A tryptophan on a helix of the target, a DUF2262 domain-containing protein, marked the binding site, with acidic residues and a short strand nearby. An 80-residue minibinder laid its first helix across this surface. All structures and binding effects described here were computed, not measured.

Target sequence: MGDIVLKRQDSDEWAFVFETKLWGRSLKIEILTEDIDVTDSTAAEILPEVERAVGFVNSRKAEIIAALIDDDALDMADDWASSAEEDPDEEDCYIMEDGRKVRTPISEEVFTSMLGIAEASLEFCEDTDKISNIQLYLTCDPDIFAGHAIDVQIDGDGNIEVCGLCG

Starting binder: SLIKEAEREVKRELLYQYSVFQYFKRMKKAGKIFTEEEKREIREALEIAEFLNEIIREYLNNQELTDLYYEVKSIYEQLQ

Predicted starting complex, target first:
Amino acid sequence: MGDIVLKRQDSDEWAFVFETKLWGRSLKIEILTEDIDVTDSTAAEILPEVERAVGFVNSRKAEIIAALIDDDALDMADDWASSAEEDPDEEDCYIMEDGRKVRTPISEEVFTSMLGIAEASLEFCEDTDKISNIQLYLTCDPDIFAGHAIDVQIDGDGNIEVCGLCG
Amino acid sequence: SLIKEAEREVKRELLYQYSVFQYFKRMKKAGKIFTEEEKREIREALEIAEFLNEIIREYLNNQELTDLYYEVKSIYEQLQ
Repeated sequence: MGDIVLKRQDSDEWAFVFETKLWGRSLKIEILTEDIDVTDSTAAEILPEVERAVGFVNSRKAEIIAALIDDDALDMADDWASSAEEDPDEEDCYIMEDGRKVRTPISEEVFTSMLGIAEASLEFCEDTDKISNIQLYLTCDPDIFAGHAIDVQIDGDGNIEVCGLCG
Repeated sequence: SLIKEAEREVKRELLYQYSVFQYFKRMKKAGKIFTEEEKREIREALEIAEFLNEIIREYLNNQELTDLYYEVKSIYEQLQ
């Protein structure tokens, strides 16, 4: 795991920010602190849990994707892809905004290859020892969801909740 | 054509409202009591879906979109 350095921000709510890689992409991740008196020692107090959370997201991509598929993400992907312009020469083939073609039905393997983390944040509430939420916004490339992201939340016990589309 | 483009946009908007209602239905099944903000989000999604149905009925006369609207309405009703 690379070294994570927490930087203090001028916000009382979004007290820290750091940069790390999630699923191979560098992201700037903000940390929300609720009901915590932020002091000079707070960064050191939360850092172990921040490192654990980043490790969880990076090591359990397959579990996150399984949760998406259990929530019918493949059917949803097919519905959204088929809302795009149809390829005049091929059935069940749709043209995305960037000109790339997507065939339905979209397999798990193809869906996995499209998926990435566009945005992430972490939340601590009352307690510096345990994260209360990992917020992920997932997007596809090509963009089959037409600018929307899949909202995924992971609690401090590692429970994954798929919250549907946002944006 | 302008009609075809409008049909695709209406379809995307209905699919979005469907996803909103699916999420809240799962949350209700899990026992969540909705906040006032969540209740407002549900009402707004329904208002959008009803507006889209008016467009379908008055301007598009498209059976696929009519069927999709009723799927969206059905999942909203299960949420109640």

Binder residues R12, L15 and Y16 surrounded that tryptophan, target W80. Each design below introduced substitutions into the template, meaning the best binder so far, and was compared with it.

## Design 1: R8K+K11L

Binder R8 lay against target S83, A84 and E85, while K11 hydrogen-bonded to target S82 and touched S83. Following R8K+K11L, the target was predicted to be bound far worse than by the template. No reliable binding position emerged, so the contacts could not show which substitution was responsible.

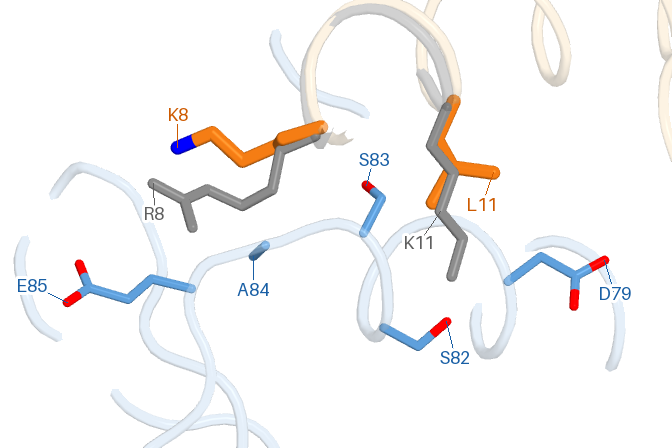
R8K+K11L near target S82, S83, A84 and E85, with old side chains in gray, new ones in orange and target residues in blue. Here and below, any dashes link polar atoms that lie close in one sampled model; the description keeps to bonds found in a majority of the models.

## Design 2: L15K+R26K

Binder L15 rested on target D79 and W80. R26 lay against target D71, forming a salt bridge, and hydrogen-bonded to the backbone of target V162. Predicted binding after L15K+R26K was much weaker, and the complex could not be modelled with confidence. Burying a charge in place of leucine may have been costly, though this pair alone could not establish that.

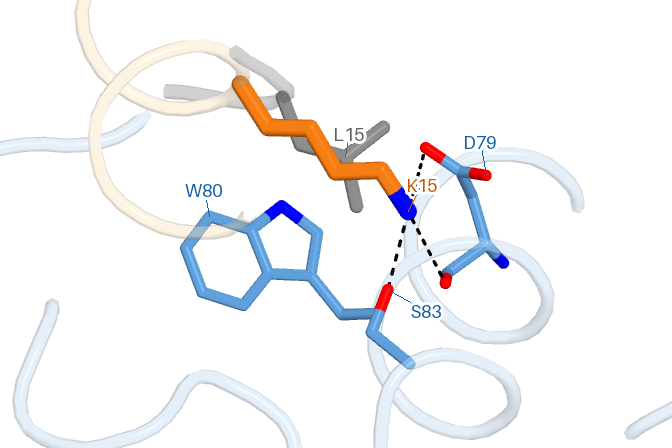
L15K beside target D79, W80 and S83.

## Design 3: R26K

R26K alone changed the arginine that linked target D71 and V162. It made the binder engage the target far better in the prediction, and this design became the template.

Lysine kept the salt bridge and backbone hydrogen bond without lying against target D71, and binder R12 gained a hydrogen bond to the backbone of target S83. The smaller charged group may have let the helix settle more comfortably. The result also pointed to L15K as the harmful substitution in design 2.

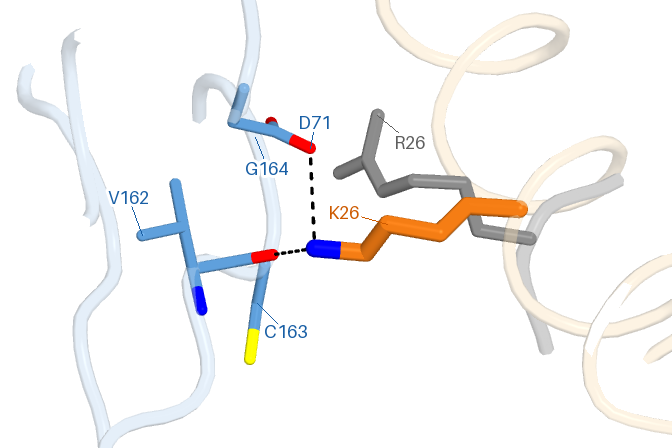
R26K with target D71, V162 and C163.

## Design 4: L15V+K26R

L15V shortened the leucine on target D79 and W80, and K26R returned arginine to the position facing target D71 and V162. Following both, the target was expected to be bound much less well than by the template. No dependable arrangement was found. Undoing R26K probably contributed, leaving valine's share unclear.

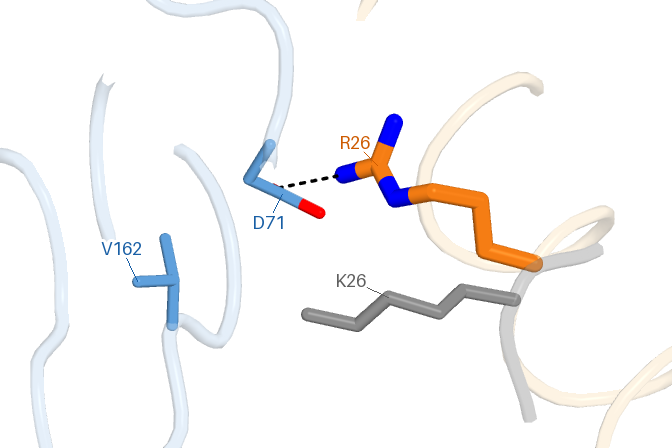
K26R next to target D71 and V162.

## Design 5: R12A+Y16F

Binder R12 lay on target W80 and hydrogen-bonded to S83, while binder Y16 touched target W80, H148 and L165. Computed binding after R12A+Y16F was far weaker, with no trustworthy placement of the binder. Losing most of the arginine side chain was the larger chemical change, but the missing tyrosine hydroxyl could also have mattered.

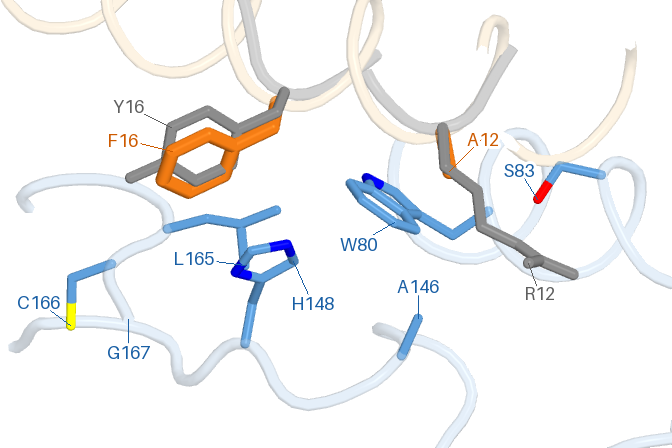
R12A+Y16F among target W80, S83, H148 and L165.

## Design 6: Y23R+K32R

Binder Y23 hydrogen-bonded to target E161 and rested on E161 and C163. K32, in a binder loop, only grazed target E161. Y23R+K32R made little difference to predicted binding, and the template was kept.

R23 hydrogen-bonded to the backbone of target L165, while R32 made no lasting contact. The new bond may have offset the loss of the tyrosine's interactions.

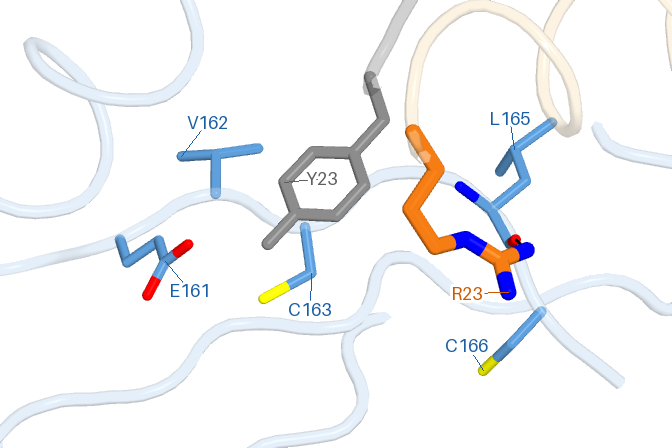
Y23R alongside target E161, C163 and L165.

## Design 7: Q22R+R40A

Neither Q22, on the binder's first helix, nor R40, on its second, touched the target consistently. Following Q22R+R40A, the target was predicted to be bound better than by the template, and both substitutions were carried forward.

R22 settled against target D71 and D72, forming salt bridges with both and a hydrogen bond to the D71 backbone. A40 remained out of steady contact. A long, positive side chain reaching this acidic patch was the likely explanation, although neither substitution was tested alone.

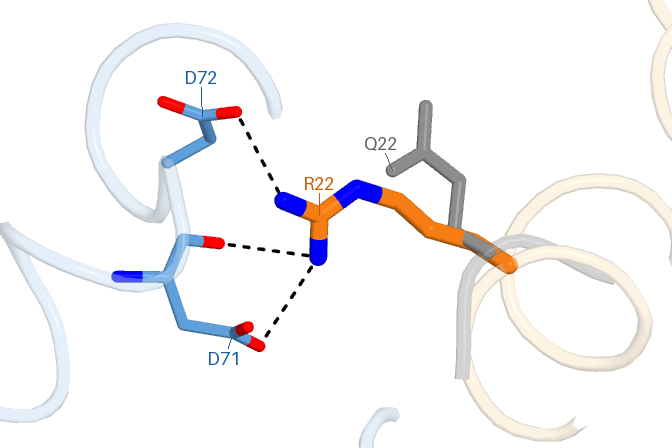
Q22R beside target D71 and D72.

## Design 8: R8A+Y23F

Binder R8 covered target S83, A84 and E85, and Y23 hydrogen-bonded to target E161 while touching C163. Modelled binding after R8A+Y23F was weaker. A8 merely brushed target S83, and F23 stayed on target C163 but lacked the hydroxyl for the hydrogen bond. Either loss could have explained the decline.

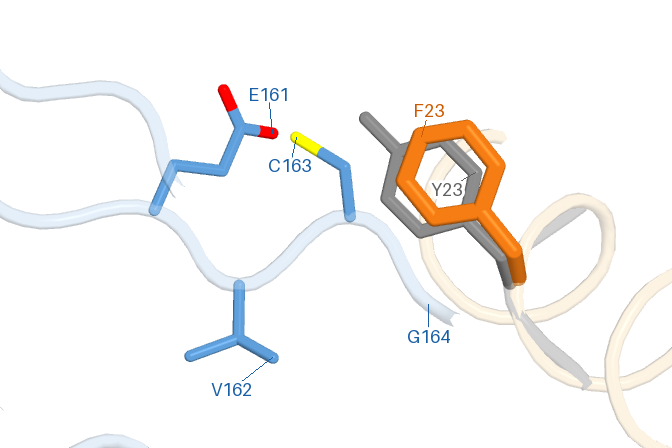
Y23F with target E161, V162 and C163.

## Design 9: Y23P+K26Y

Y23P+K26Y replaced the tyrosine on target E161 and C163 and the lysine linking target D71 and V162. The pair made the binder's predicted hold on the target far worse.

P23 still touched target C163, but Y26 found no stable partner. Binder R12 also lost its bond to the target S83 backbone, and Y16 its contact with target L165. Proline tends to distort helices and tyrosine cannot replace a salt bridge, so both plausibly contributed.

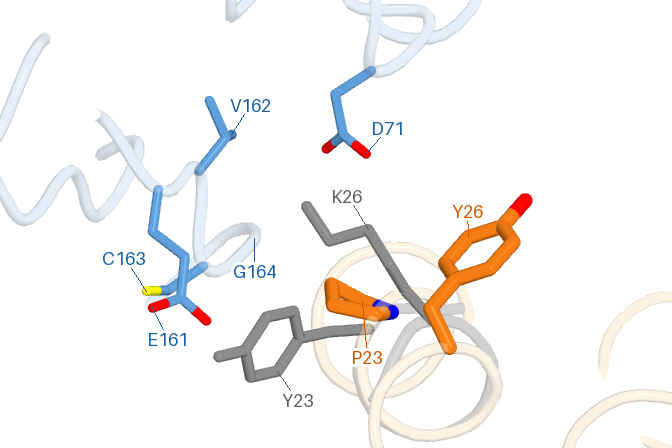
Y23P+K26Y near target D71, E161, V162 and C163.

## Design 10: R8K+K11R

R8K+K11R swapped the arginine on target S83, A84 and E85 with the lysine on target S82 and S83. Following the exchange, the target was expected to be bound worse than by the template.

K8 only skimmed target S83 and E97. R11 kept a hydrogen bond to target S82 but not the one to its backbone, and binder R12 lost its bond to the target S83 backbone while gaining contact with A146. Net charge was unchanged, suggesting that side-chain shape mattered here.

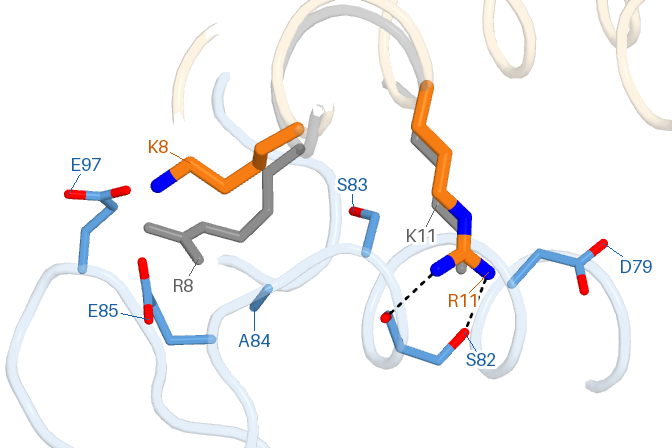
R8K+K11R with target S82, S83, E85 and E97.

## Design 11: R8H+Y23F

This pair again changed binder R8, on target S83 to E85, and Y23, on target E161 and C163. Predicted binding after R8H+Y23F was weaker. Histidine touched the same residues as arginine, while F23 lost the bond to target E161. That loss, or placing a mostly neutral side chain near acidic target E85, may have been responsible.

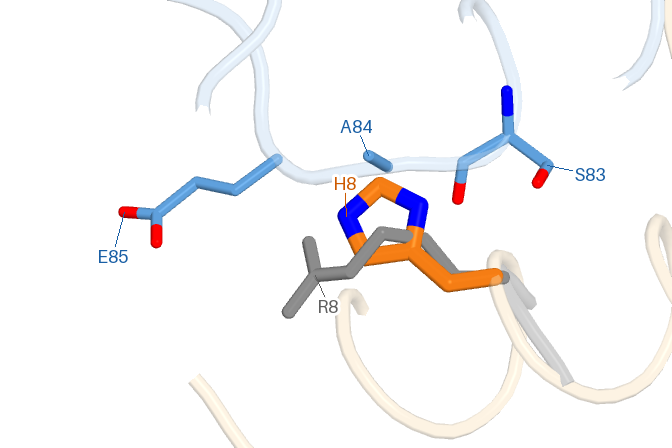
R8H beside target S83, A84 and E85.

## Design 12: L15W

L15W enlarged the side chain resting on target D79 and W80. In the model, it made the binder attach far less well. W15 kept both partners, but hydrogen bonds were lost from binder K11 to target S82 and from binder R12 to the target S83 backbone. The bulky ring probably nudged its neighbors out of position.

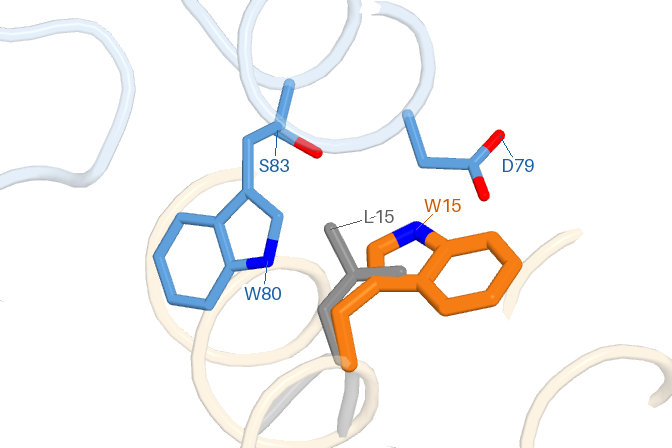
L15W next to target D79, W80 and S83.

## Design 13: Y18K+K25L

Binder Y18 and K25 sat on the first helix without persistent target contacts. Following Y18K+K25L, the target was predicted to be bound better than by the template, which this design replaced.

K18 formed a salt bridge with target D79, while L25 had no steady partner. Binder S19 gained a hydrogen bond to the target L165 backbone, although R22 lost its salt bridge with target D71. The new charge pair plausibly helped, but its effect was not separated from that of K25L.

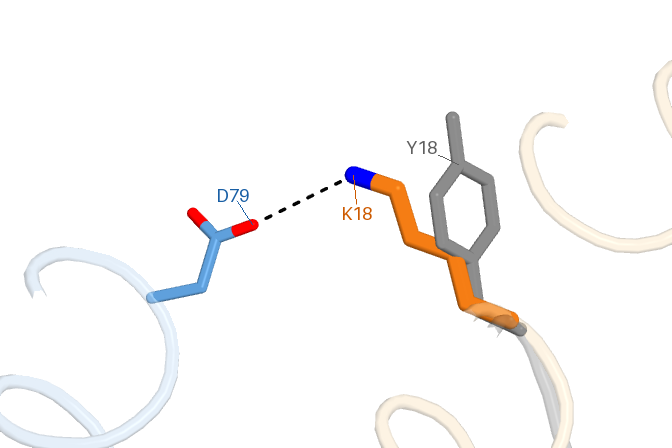
Y18K with target D79.

## Design 14: R12P

Binder R12 lay against target W80 and hydrogen-bonded to the backbone of target S83. Computed binding after R12P was much weaker.

Proline retained only the contact with target W80. Binder R8 also came away from target S83 and A84, and Y16 from target C166. Losing arginine's hydrogen bond probably hurt, compounded by proline's disturbance of the helix.

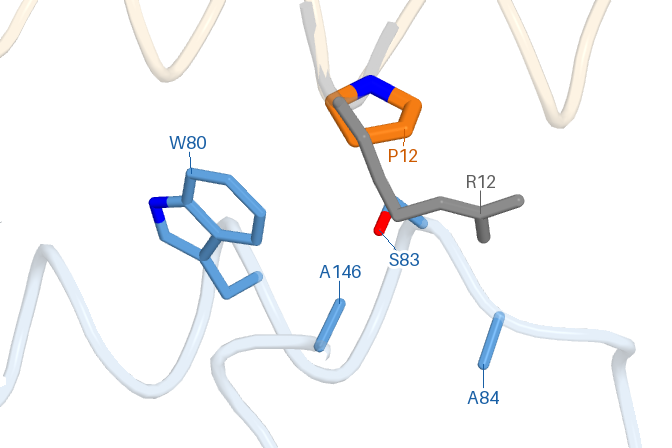
R12P among target W80, S83, A84 and A146.

## Design 15: R8T+L15T

R8T+L15T put threonine in place of the arginine on target S83 to E85 and the leucine on target D79 and W80. It made the binder a far poorer predicted partner for the target.

T8 had no consistent contact. T15 touched target D79, W80 and S83, but binder R12 left target W80 and paired with E97, and K11 lost a hydrogen bond to target S82. Short, polar side chains seemed unable to preserve the original packing, though their separate effects were unknown.

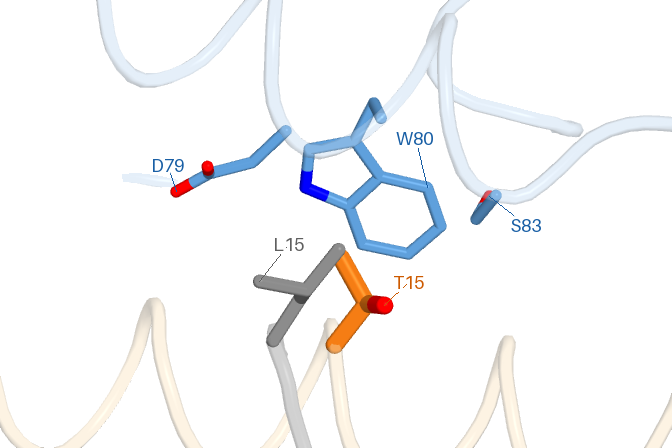
L15T near target D79, W80 and S83.

## Design 16: R8Y+R12Y

Binder R8 spanned target S83 to E85, and R12 joined target W80 to the S83 backbone. Following R8Y+R12Y, the target was expected to be bound far worse than by the template.

Y8 made only glancing contacts, and Y12 rested on target W80 and S83 without the hydrogen bond. Binder K11 and S19 also lost hydrogen bonds. Rigid rings apparently could not stand in for flexible, charged arginine at one or both positions.

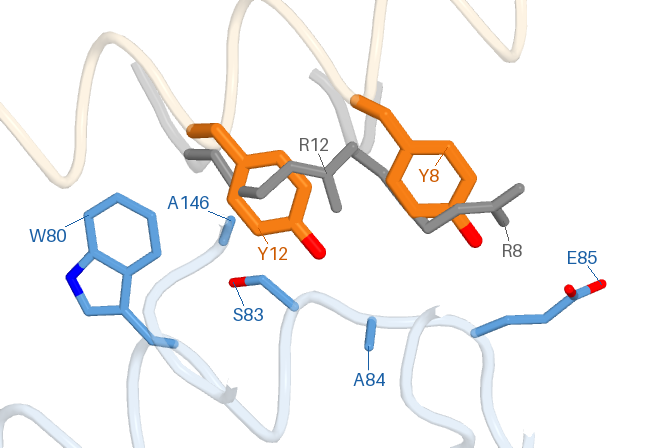
R8Y+R12Y with target W80, S83, A84 and E85.

## Design 17: R12Y+Y23R

Binder R12 engaged target W80 and S83, while Y23 lay along target E161 to C163 and hydrogen-bonded to E161. Modelled binding after R12Y+Y23R was far weaker.

Y12 touched target W80, S83 and A146, and R23 touched target C163, neither forming a hydrogen bond. Because Y23R had been tolerated in design 6, R12Y was the likelier cause, although that comparison involved an earlier template.

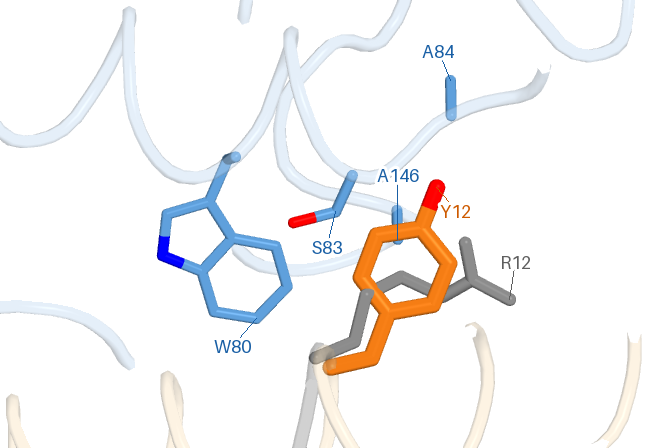
R12Y beside target W80, S83 and A146.

## Design 18: L15V

L15V, now alone, trimmed the leucine on target D79 and W80. It was predicted to make the binder hold the target far less tightly.

Valine kept both partners. Despite some added contacts elsewhere, binder R8 lost touch with target S83, Y16 left target C166, and S19 lost its bond to the target L165 backbone. As a larger residue had also fared poorly, leucine's size and shape probably set how the helix sat.

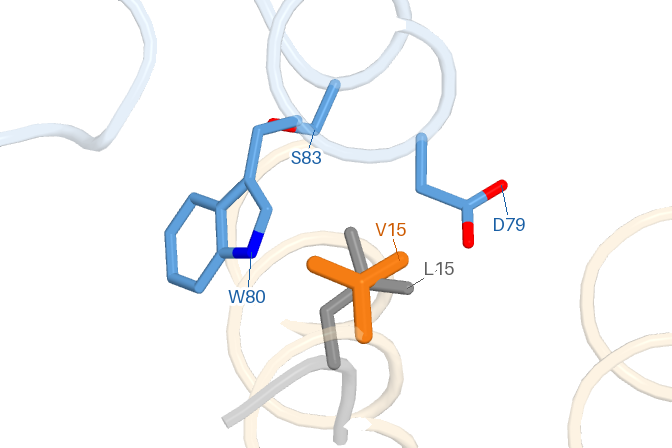
L15V alongside target D79, W80 and S83.

## What the predictions favored

Design 13, carrying Y18K+Q22R+K25L+R26K+R40A, was the best overall. It had a confidently modelled interface and was predicted to bind far better than the starting binder.

Final binder: SLIKEAEREVKRELLYQKSVFRYFLKMKKAGKIFTEEEKAEIREALEIAEFLNEIIREYLNNQELTDLYYEVKSIYEQLQ

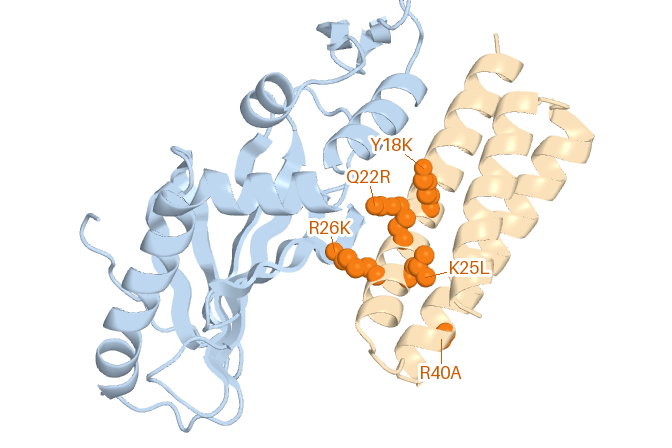
The whole final complex, with the target in pale blue, the binder in pale orange and the side chains that differ from the start as orange spheres.

The predictions favored a helix that met target W80 with arginine at binder position 12, leucine at 15 and tyrosine at 16. Beside these, binder R8 and K11 held target S82 to E85, while binder S19 and Y23 followed the target strand. The evidence was firmest for L15, followed by R12. Positions 8, 11, 16 and 23 were changed only in pairs, with arginine tolerated once at 23, and position 19 was never varied.

The predictions also favored positive side chains facing the target's aspartates: lysine at 18 for target D79, arginine at 22 for target D72 and, most clearly, lysine rather than arginine at 26 for target D71. They argued against a larger, smaller or charged residue at 15, replacing the arginines at 8 and 12, and putting proline in the binding helix.